Recognizing the helical surface of LYR motif-containing protein 9

A helical surface poses a particular problem for an antibody. Most of its backbone hydrogen bonds are already satisfied, so recognition depends largely on side chains. The site considered here, on LYR motif-containing protein 9 from Digenea, mixes aromatic and aliphatic groups with lysines, arginine and acids. A binder has to cover the nonpolar patches without leaving the neighboring charges buried and unpaired.

The binder is an antibody Fv, with residues numbered sequentially along each chain rather than by an antibody scheme. All structures and binding effects below are computed, not measured, and could be mistaken.

Target sequence: MSTPRTPLGLYLYLLRKVRQLPPDVQEHYRHHIRQQFNSHADEDDAGRIQQIIHKAVDDMNWLLKKVRIEFTKNLF

Starting design: VH: QVQLQQPGAELVKPGASVKMSCKASGYNIKTASITWVKQRPGQGLEWIGDILPYDGSTNYNEKFKSKATLTVDTSSSTAYMQLRSLTSEDSAVYYCARLNVLSRGLALLMDYWGQGTSVTVSS VL: DIVLTQSPVSLAVSLGQRATISCRASESLDLFGFNELYWYQQKPGQAPKLLIYRASNLQSGIPARFSGSGSRTDFTLTIHPVEADDVATYYCQQGRRLPLTFGGGTKLEIK

Predicted complex (target, then binder):
């Protein structure tokens, strides 16, 4: 629930949020979240790490907002 | 046979307000958001915002937050946009469109559009 | 806000030839592996009509002579062969994040 502050925390946060997406798209987003985590594994600049975290959280919030744009209550 | 019906034209005076309708038929209006788009002559398209009729929640382009108010009456299957404090900059065609998000894996499909309402602001 | 820059502003193409329209985004449109770029056709006096979703997917009911390609920041709409019915203005639009934004448009004419 709280905003993640570390790369591992971000990864776990995003995987938890994926469960709120429609089931038929969850594997796609899980796969790409994993790829993004692996592609940033070498990043050690604290400012850039926080930028990556903020962007990823905002991106997930946009996905979750898309789900709300079309009424899907009780479809998951 | 989804249709979104809009009035064709509105002539209004500077400083006034106008409220235009977007009547949905051929589907349940509660199941998808209605998006509003502005097009001035010789200029491109600008996204104004959208409204989800299920709960009335909205997203606005910050540029239009003080100009536009989006509402919906689900009993009449009609979405509304009110523009306030009209100036010549508000003279444009205003479209409504249905947002279909779930049919293509969360792609944003503006798949059905109204014919547009032409607003002319003149003294 | 994500700025979309289309080129050319207008073009004239002979019937049966290829039209190529470019859209460049001010930042990547990749959202978890999807490029959130959409193409619309607008004929005079009509509402925009969705042609292509997520860069390269043809919307239902759109002829196969329309195709889209590209990724991240650089995208292309291709019309081949061009027909008389294709006289219109074409817009790209990003769904990567709010506010949704459109390109400035590209007017296609038959020469």
């Amino acid at each position: 629930m709280s905003t993640p502050r570390t790369p591992l925390g971000l990864y776990l946060y995003l995987l938890r949020k994926v469960r709120q997406l429609p089931p038929d798209v969850q594997e796609h987003y899980r796969h790409h979240i994993r790829q993004q985590f692996n592609s940033h594994a070498d990043e050690d600049d604290a400012g850039r790490i926080q930028q990556i975290i903020h962007k990823a959280v905002d991106d997930m919030n946009w996905l979750l907002k898309k789900v709300r744009i079309e009424f899907t209550k009780n479809l998951f | 046979q989804v249709q979104l019906q809009q009035p064709g034209a509105e002539l209004v005076k500077p400083g006034a307000s106008v409220k235009m309708s977007c009547k949905a038929s051929g589907y349940n209006i509660k199941t998808a958001s209605i998006t509003w788009v502005k097009q001035r002559p010789g200029q491109g398209l600008e996204w104004i915002g959208d409204i989800l009729p299920y709960d009335g929640s909205t997203n606005y382009n910050e540029k239009f937050k003080s100009k536009a108010t989006l509402t919906v009456d689900t009993s009449s299957s009609t979405a509304y946009m009110q523009l306030r404090s009209l100036t010549s900059e508000d003279s444009a065609v205003y479209y409504c469109a249905r947002l279909n998000v779930l049919s293509r894996g969360l792609a944003l499909l503006m798949d059905y559009w109204g014919q547009g309402t032409s607003v002319t602001v003149s003294s | 806000d994500i700025v979309l820059t289309q080129s050319p502003v207008s073009l004239a193409v002979s019937l049966g030839q290829r039209a190529t329209i470019s859209c460049r985004a001010s930042e990547s449109l990749d959202l978890f592996g999807f490029n959130e770029l959409y193409w619309y056709q607008q004929k005079p006096g009509q509402a925009p009509k969705l042609l292509i979703y997520r860069a390269s997917n043809l919307q239902s009911g759109i002829p196969a002579r329309f195709s889209g390609s590209g990724s991240r920041t650089d995208f292309t709409l291709t019309i081949h062969p061009v027909e008389a019915d294709d006289v219109a203005t074409y817009y790209c639009q990003q769904g990567r994040r709010l506010p949704l934004t459109f390109g400035g448009g590209t007017k296609l004419e038959i020469k």

The starting design serves as the first lead, and each trial is built on and compared with the current lead.

1. Scoring heavy-chain L52F suggests better binding to the target. In CDR-H2, the leucine rests against target I69 and E70, while the phenylalanine spans R68, I69 and T72. The broader ring probably covers this stretch of helix more fully. Its surroundings also rearrange: heavy-chain N28 and K30 reach target F76 and T31 makes a backbone hydrogen bond with target K73, while heavy-chain S33 loses its hydrogen bond to target I69. The edit is carried forward.

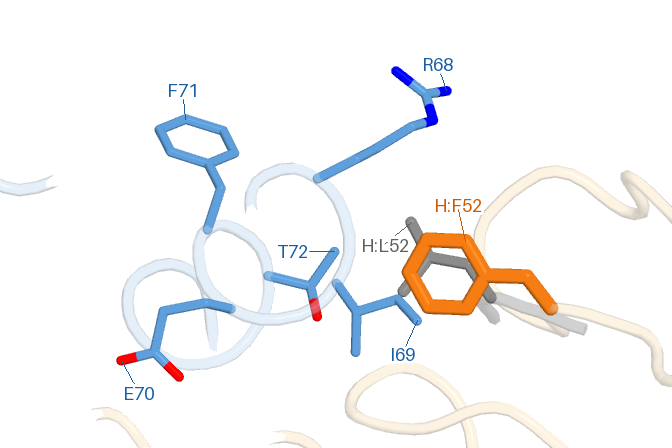
Heavy-chain L52F beside target R68, I69, E70, F71 and T72, with the old side chain gray, the new one orange and the target's residues blue. These views use one predicted model apiece and draw its polar contacts as dashes; the text counts only contacts that most of the models share.

2. Heavy-chain Y54T renders the binder less potent in the prediction. The CDR-H2 tyrosine lies against target T72, L75 and F76, whereas threonine meets only K73. The pose shifts, and heavy-chain N28 and K30 come away from target F76. A short side chain seems unable to hold this nonpolar patch, and the tyrosine stays.

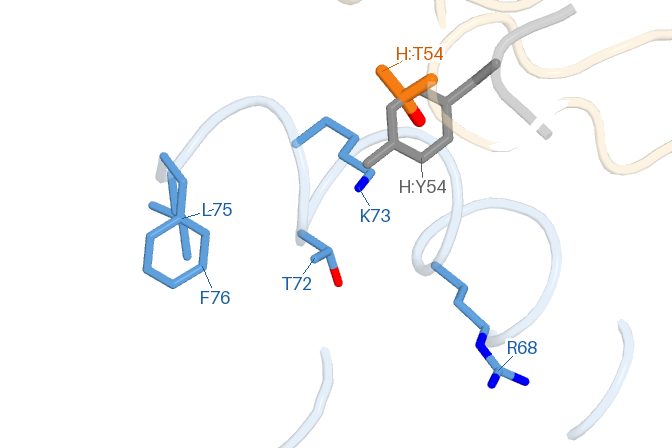
Heavy-chain Y54T with target R68, T72, K73, L75 and F76.

3. Heavy-chain A32Q/D55E with light-chain G95T pushes predicted binding essentially nowhere. Heavy-chain A32 only grazes target I69, and the glutamine instead leans on K73. The longer acid at heavy-chain 55 preserves the salt bridge to target R68, and light-chain T95 preserves a backbone hydrogen bond to target W62. The edits appear tolerated as a set, although opposing effects could cancel. None is kept.

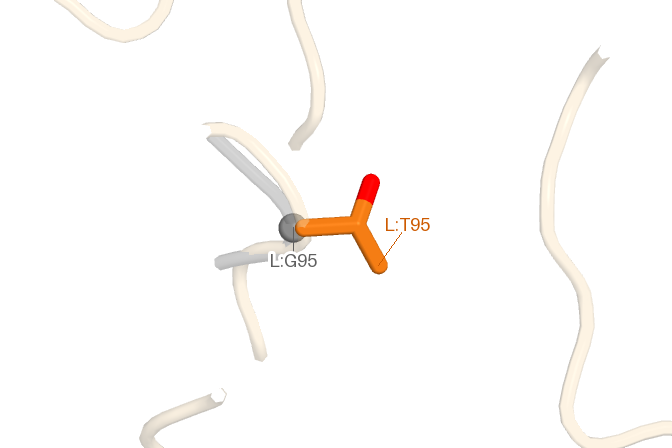
Light-chain G95T, with no target residue near enough to be drawn.

4. Consider heavy-chain F52Q, which is predicted to hurt binding. Glutamine keeps the contact with target I69 but gives up R68 and T72. New hydrogen bonds elsewhere, including one from heavy-chain N59 to target K65, do not compensate. Since leucine also fares worse than phenylalanine, the position seems to reward a broad nonpolar face. The current lead stands.

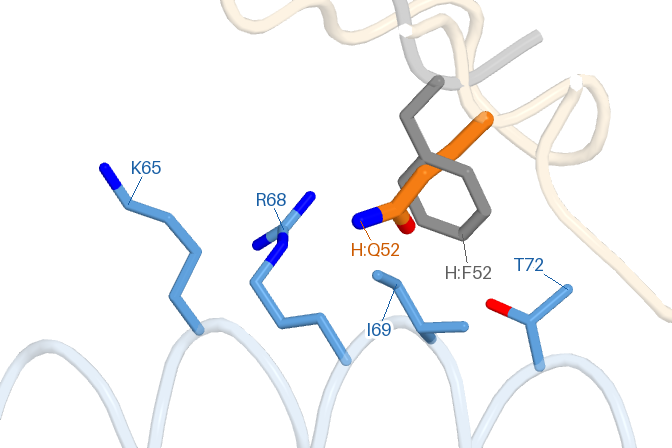
Heavy-chain F52Q with target K65, R68, I69 and T72.

5. Heavy-chain N100S/L106E with light-chain G33N is computed to be strongly unfavorable. In the current lead, heavy-chain N100 in CDR-H3 hydrogen-bonds to target K73, heavy-chain L106 nestles against target P22, L63 and E70, and light-chain G33 just brushes target H32. The variant has no reliable pose, so its contacts are unknown. Placing a carboxylate among nonpolar groups and beside another glutamate is a plausible cost, but the edits cannot be separated. All are discarded.

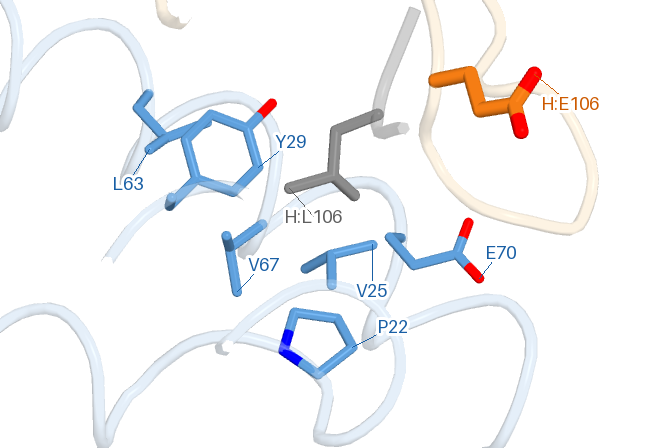
Heavy-chain L106E, laid onto the earlier design's pose, with target P22, V25, Y29, L63, V67 and E70.

6. Scoring heavy-chain N28S/T31V/Y54V suggests much poorer binding. All three original residues touch target F76, and heavy-chain T31 also engages target K73. The variant cannot be placed on the target with confidence. Losing the ring at heavy-chain 54 may contribute, as in trial 2, though the two CDR-H1 edits could matter as well. The current lead is unchanged.

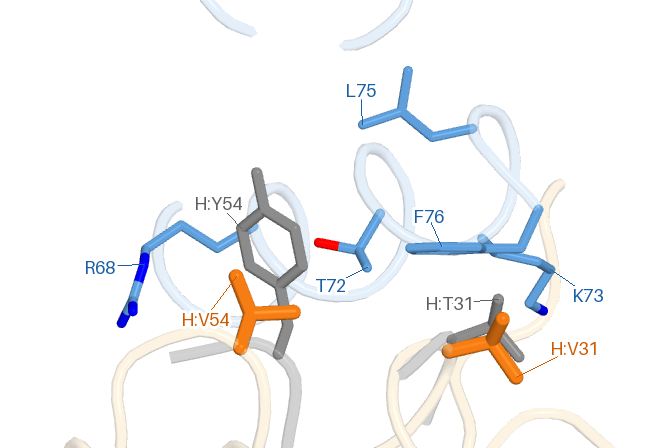
Heavy-chain T31V and Y54V with target R68, T72, K73, L75 and F76.

7. Light-chain L31Y/F32L/R96L is expected to render the binder far less potent. In the current lead, light-chain F32 in CDR-L1 fits among target Y29, I33, D59, M60 and L63. Target D59 also touches light-chain L31 and forms a salt bridge with light-chain R96 in CDR-L3. The edits shrink the ring at 32 to a leucine, enlarge its neighbor and remove the acid's partner. No dependable pose emerges to show which matters most, and the set is dropped.

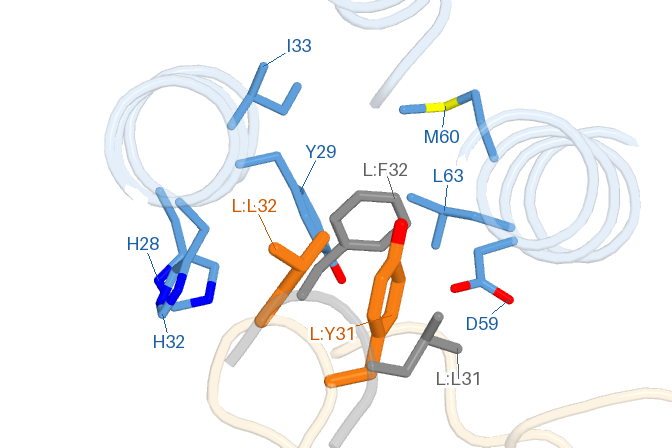
Light-chain F32L and L31Y with target H28, Y29, H32, I33, D59, M60 and L63.

8. Heavy-chain N28T/D55F/G105S pushes predicted binding sharply downward. The original residues provide, respectively, contact with target F76, the salt bridge to target R68 and a backbone hydrogen bond to target Y29. Phenylalanine cannot balance the arginine's charge, and serine may restrict the CDR-H3 backbone. Both explanations are conjecture, because the variant's binding mode is unresolved. These edits are also set aside.

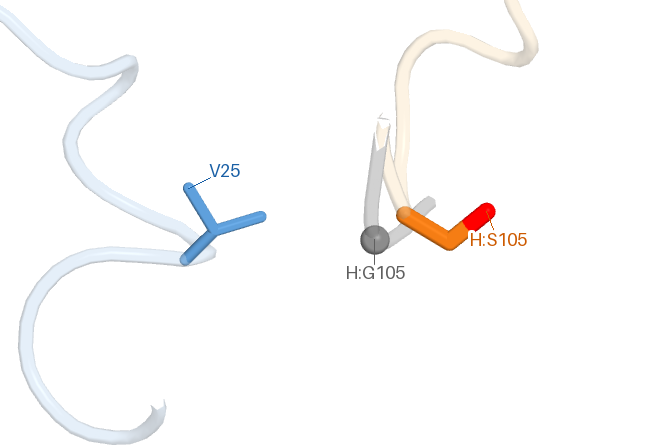
Heavy-chain G105S near target V25.

9. Consider light-chain F34Y, which is predicted to help binding. Either ring at this CDR-L1 position lies against target H28 and Y29, and the added hydroxyl finds no evident partner. The only new contact is elsewhere, a hydrogen bond from heavy-chain N59 to target K65, so the local contacts do not explain the gain. This variant becomes the current lead.

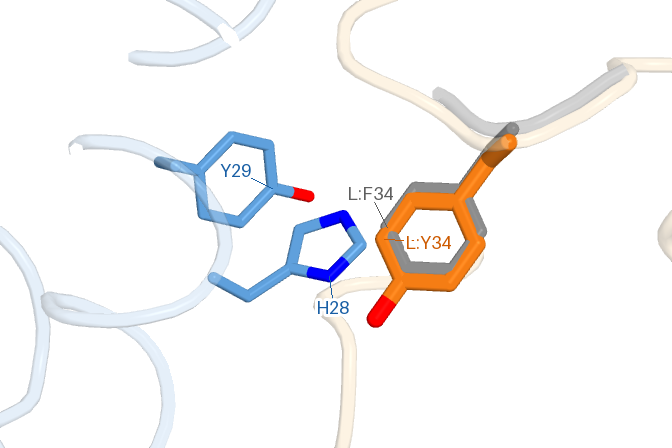
Light-chain F34Y with target H28 and Y29.

10. Heavy-chain G105F is computed to be unfavorable. The glycine's backbone hydrogen bond to target Y29 disappears, and the ring that replaces it scarcely reaches that residue. Heavy-chain N59 also releases target K65, which pairs with heavy-chain D50 instead. Glycine may permit a loop shape or a close approach that a side chain obstructs, and it is retained.

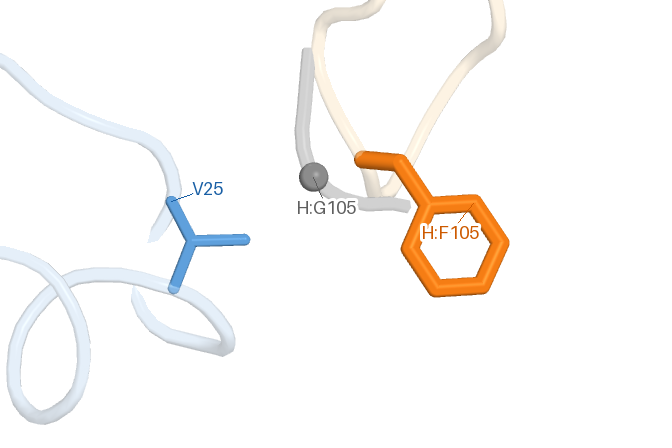
Heavy-chain G105F near target V25.

11. Scoring light-chain L31F/Y34F/G95N suggests better binding. Where L31 touches only target D59, F31 also reaches W62 and L63. Position 34 returns to phenylalanine, still against target H28 and Y29, and N95 keeps the backbone hydrogen bond to target W62. Nearby, light-chain F32 trades contact with target M60 for H32. Wider nonpolar coverage at 31 is an attractive explanation, but no variant isolates it. All three edits pass into the current lead.

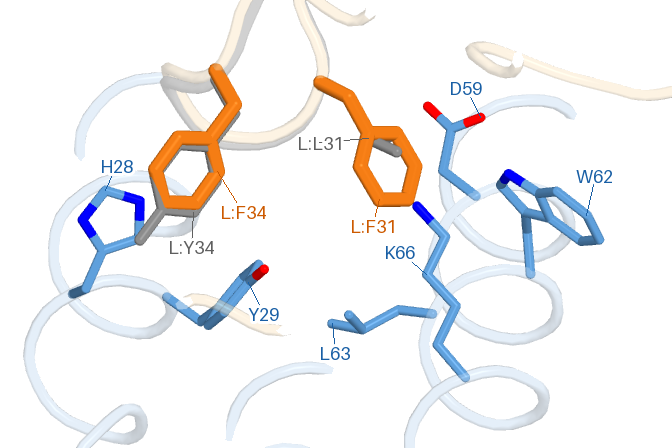
Light-chain L31F and Y34F with target H28, Y29, D59, W62, L63 and K66.

12. Heavy-chain K30N with light-chain F32I/F34H renders the binder far less potent in the model. The heavy-chain asparagine keeps the lysine's contacts with target T72 and F76. Light-chain I32, however, stays near target H28, Y29 and H32, losing I33, D59, L63 and the backbone hydrogen bond to H28. Light-chain H34 makes no lasting contact. This pattern points toward the loss of the two CDR-L1 phenylalanines without distinguishing between them. The edits are not adopted.

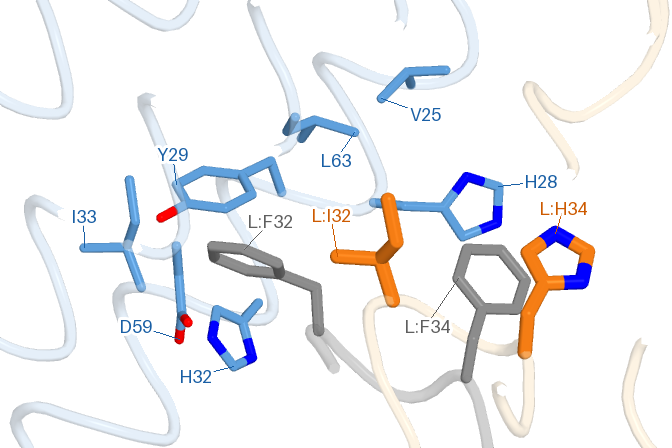
Light-chain F32I and F34H with target V25, H28, Y29, H32, I33, D59 and L63.

13. Light-chain L100V pushes computed binding neither up nor down to any clear degree. The CDR-L3 leucine only skims target W62, and valine falls out of steady contact. Light-chain R96 also loses its backbone hydrogen bond to target W62, at no apparent cost. Position 100 seems peripheral, and the leucine remains.

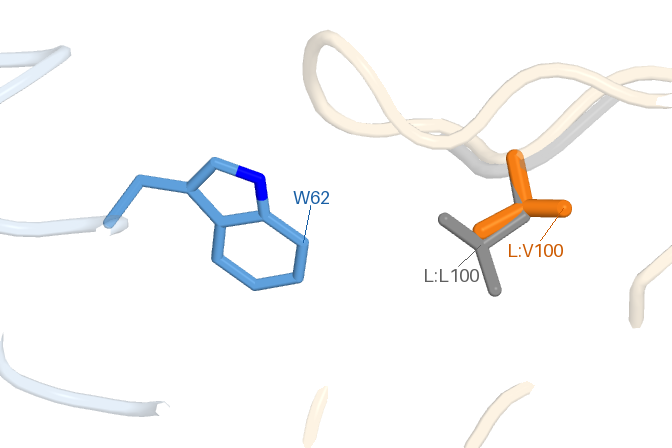
Light-chain L100V near target W62.

14. Consider heavy-chain K30L, which leaves predicted binding about the same. Like lysine, leucine touches target F76 and makes a backbone hydrogen bond to target T72, although heavy-chain N28 slips away from F76. The position apparently contributes its backbone and some side-chain surface, with little need for a charge. The current lead keeps K30.

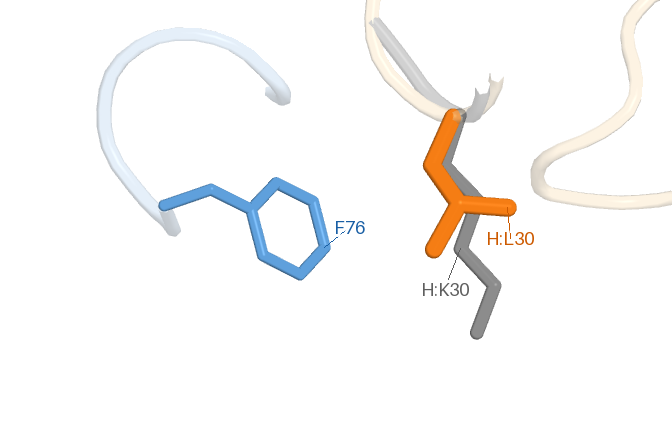
Heavy-chain K30L beside target F76.

15. Heavy-chain G105T/L106R with light-chain F34Y is computed to be strongly unfavorable. Heavy-chain R106 forms salt bridges with target D24 and E70 but gives up the leucine's contacts with V25 and Y29. Heavy-chain T105 loses the backbone hydrogen bond to target Y29, and light-chain Y34 touches only target H28. All three positions thus let go of Y29, and the new ion pairs apparently cannot repay the loss. Because light-chain F34Y helps in trial 9, the heavy-chain edits are the likelier cause. None is carried forward.

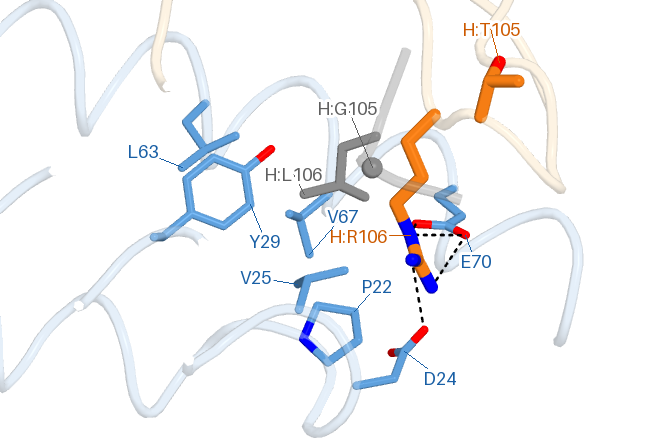
Heavy-chain L106R and G105T with target P22, D24, V25, Y29, L63, V67 and E70.

16. Scoring heavy-chain Y54F suggests essentially unchanged binding. Phenylalanine covers target T72, L75 and F76 just as tyrosine does. Taken with the result for threonine, this implies that the ring matters and the hydroxyl is dispensable. The current lead keeps its tyrosine.

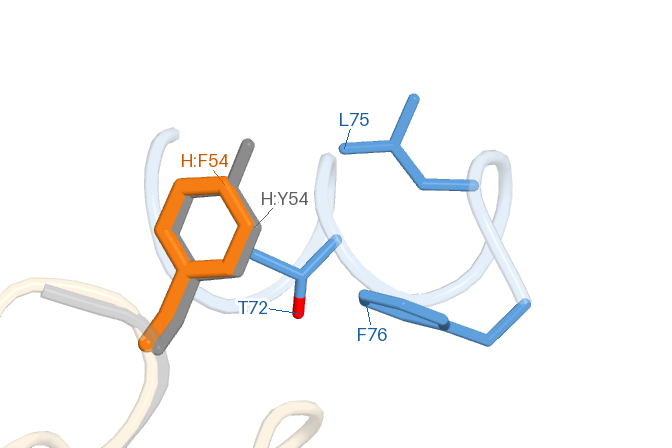
Heavy-chain Y54F with target T72, L75 and F76.

The best design overall is the one from trial 11. It differs from the start by heavy-chain L52F and light-chain L31F/G95N, the tyrosine at light-chain 34 having reverted. Its interface is modelled with confidence, and it is predicted to bind far better than the starting design.

Final design: VH: QVQLQQPGAELVKPGASVKMSCKASGYNIKTASITWVKQRPGQGLEWIGDIFPYDGSTNYNEKFKSKATLTVDTSSSTAYMQLRSLTSEDSAVYYCARLNVLSRGLALLMDYWGQGTSVTVSS VL: DIVLTQSPVSLAVSLGQRATISCRASESLDFFGFNELYWYQQKPGQAPKLLIYRASNLQSGIPARFSGSGSRTDFTLTIHPVEADDVATYYCQQNRRLPLTFGGGTKLEIK

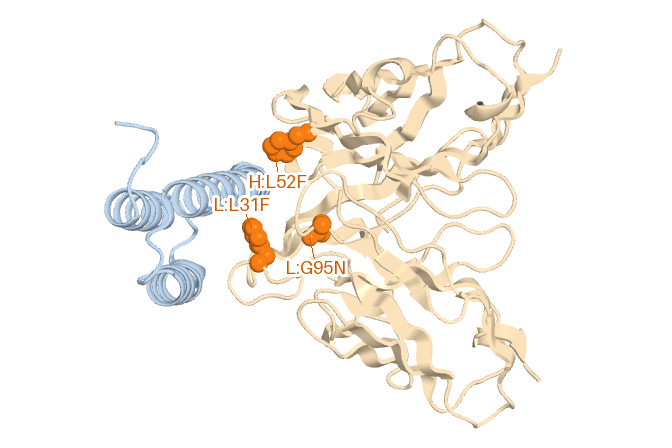
The whole final complex, with the target pale blue, the binder pale orange and the side chains that differ from the start as orange spheres.

The predictions favor aromatic rings over two regions of this target. Toward its C-terminus, they favor phenylalanine at heavy-chain 52 against target R68, I69 and T72, and tyrosine or phenylalanine at heavy-chain 54 against target L75 and F76. Around target H28, Y29, I33, W62 and L63, they favor phenylalanines at light-chain 31 and 32 and phenylalanine or tyrosine at 34, though the evidence for 31 and 32 comes from combined edits.

In CDR-H3, the favored arrangement is glycine at heavy-chain 105 and, less certainly, leucine at 106, both engaging target Y29. The best design also retains salt bridges from heavy-chain D55 to target R68, light-chain E36 to target K66 and light-chain R96 to target D59, none of which is tested alone. Heavy-chain 30 and light-chain 100 tolerate the single edits tried there. The predictions argue against replacing the interface rings with smaller or more polar groups, adding a side chain at heavy-chain 105, or trading nonpolar contact for charge at heavy-chain 106.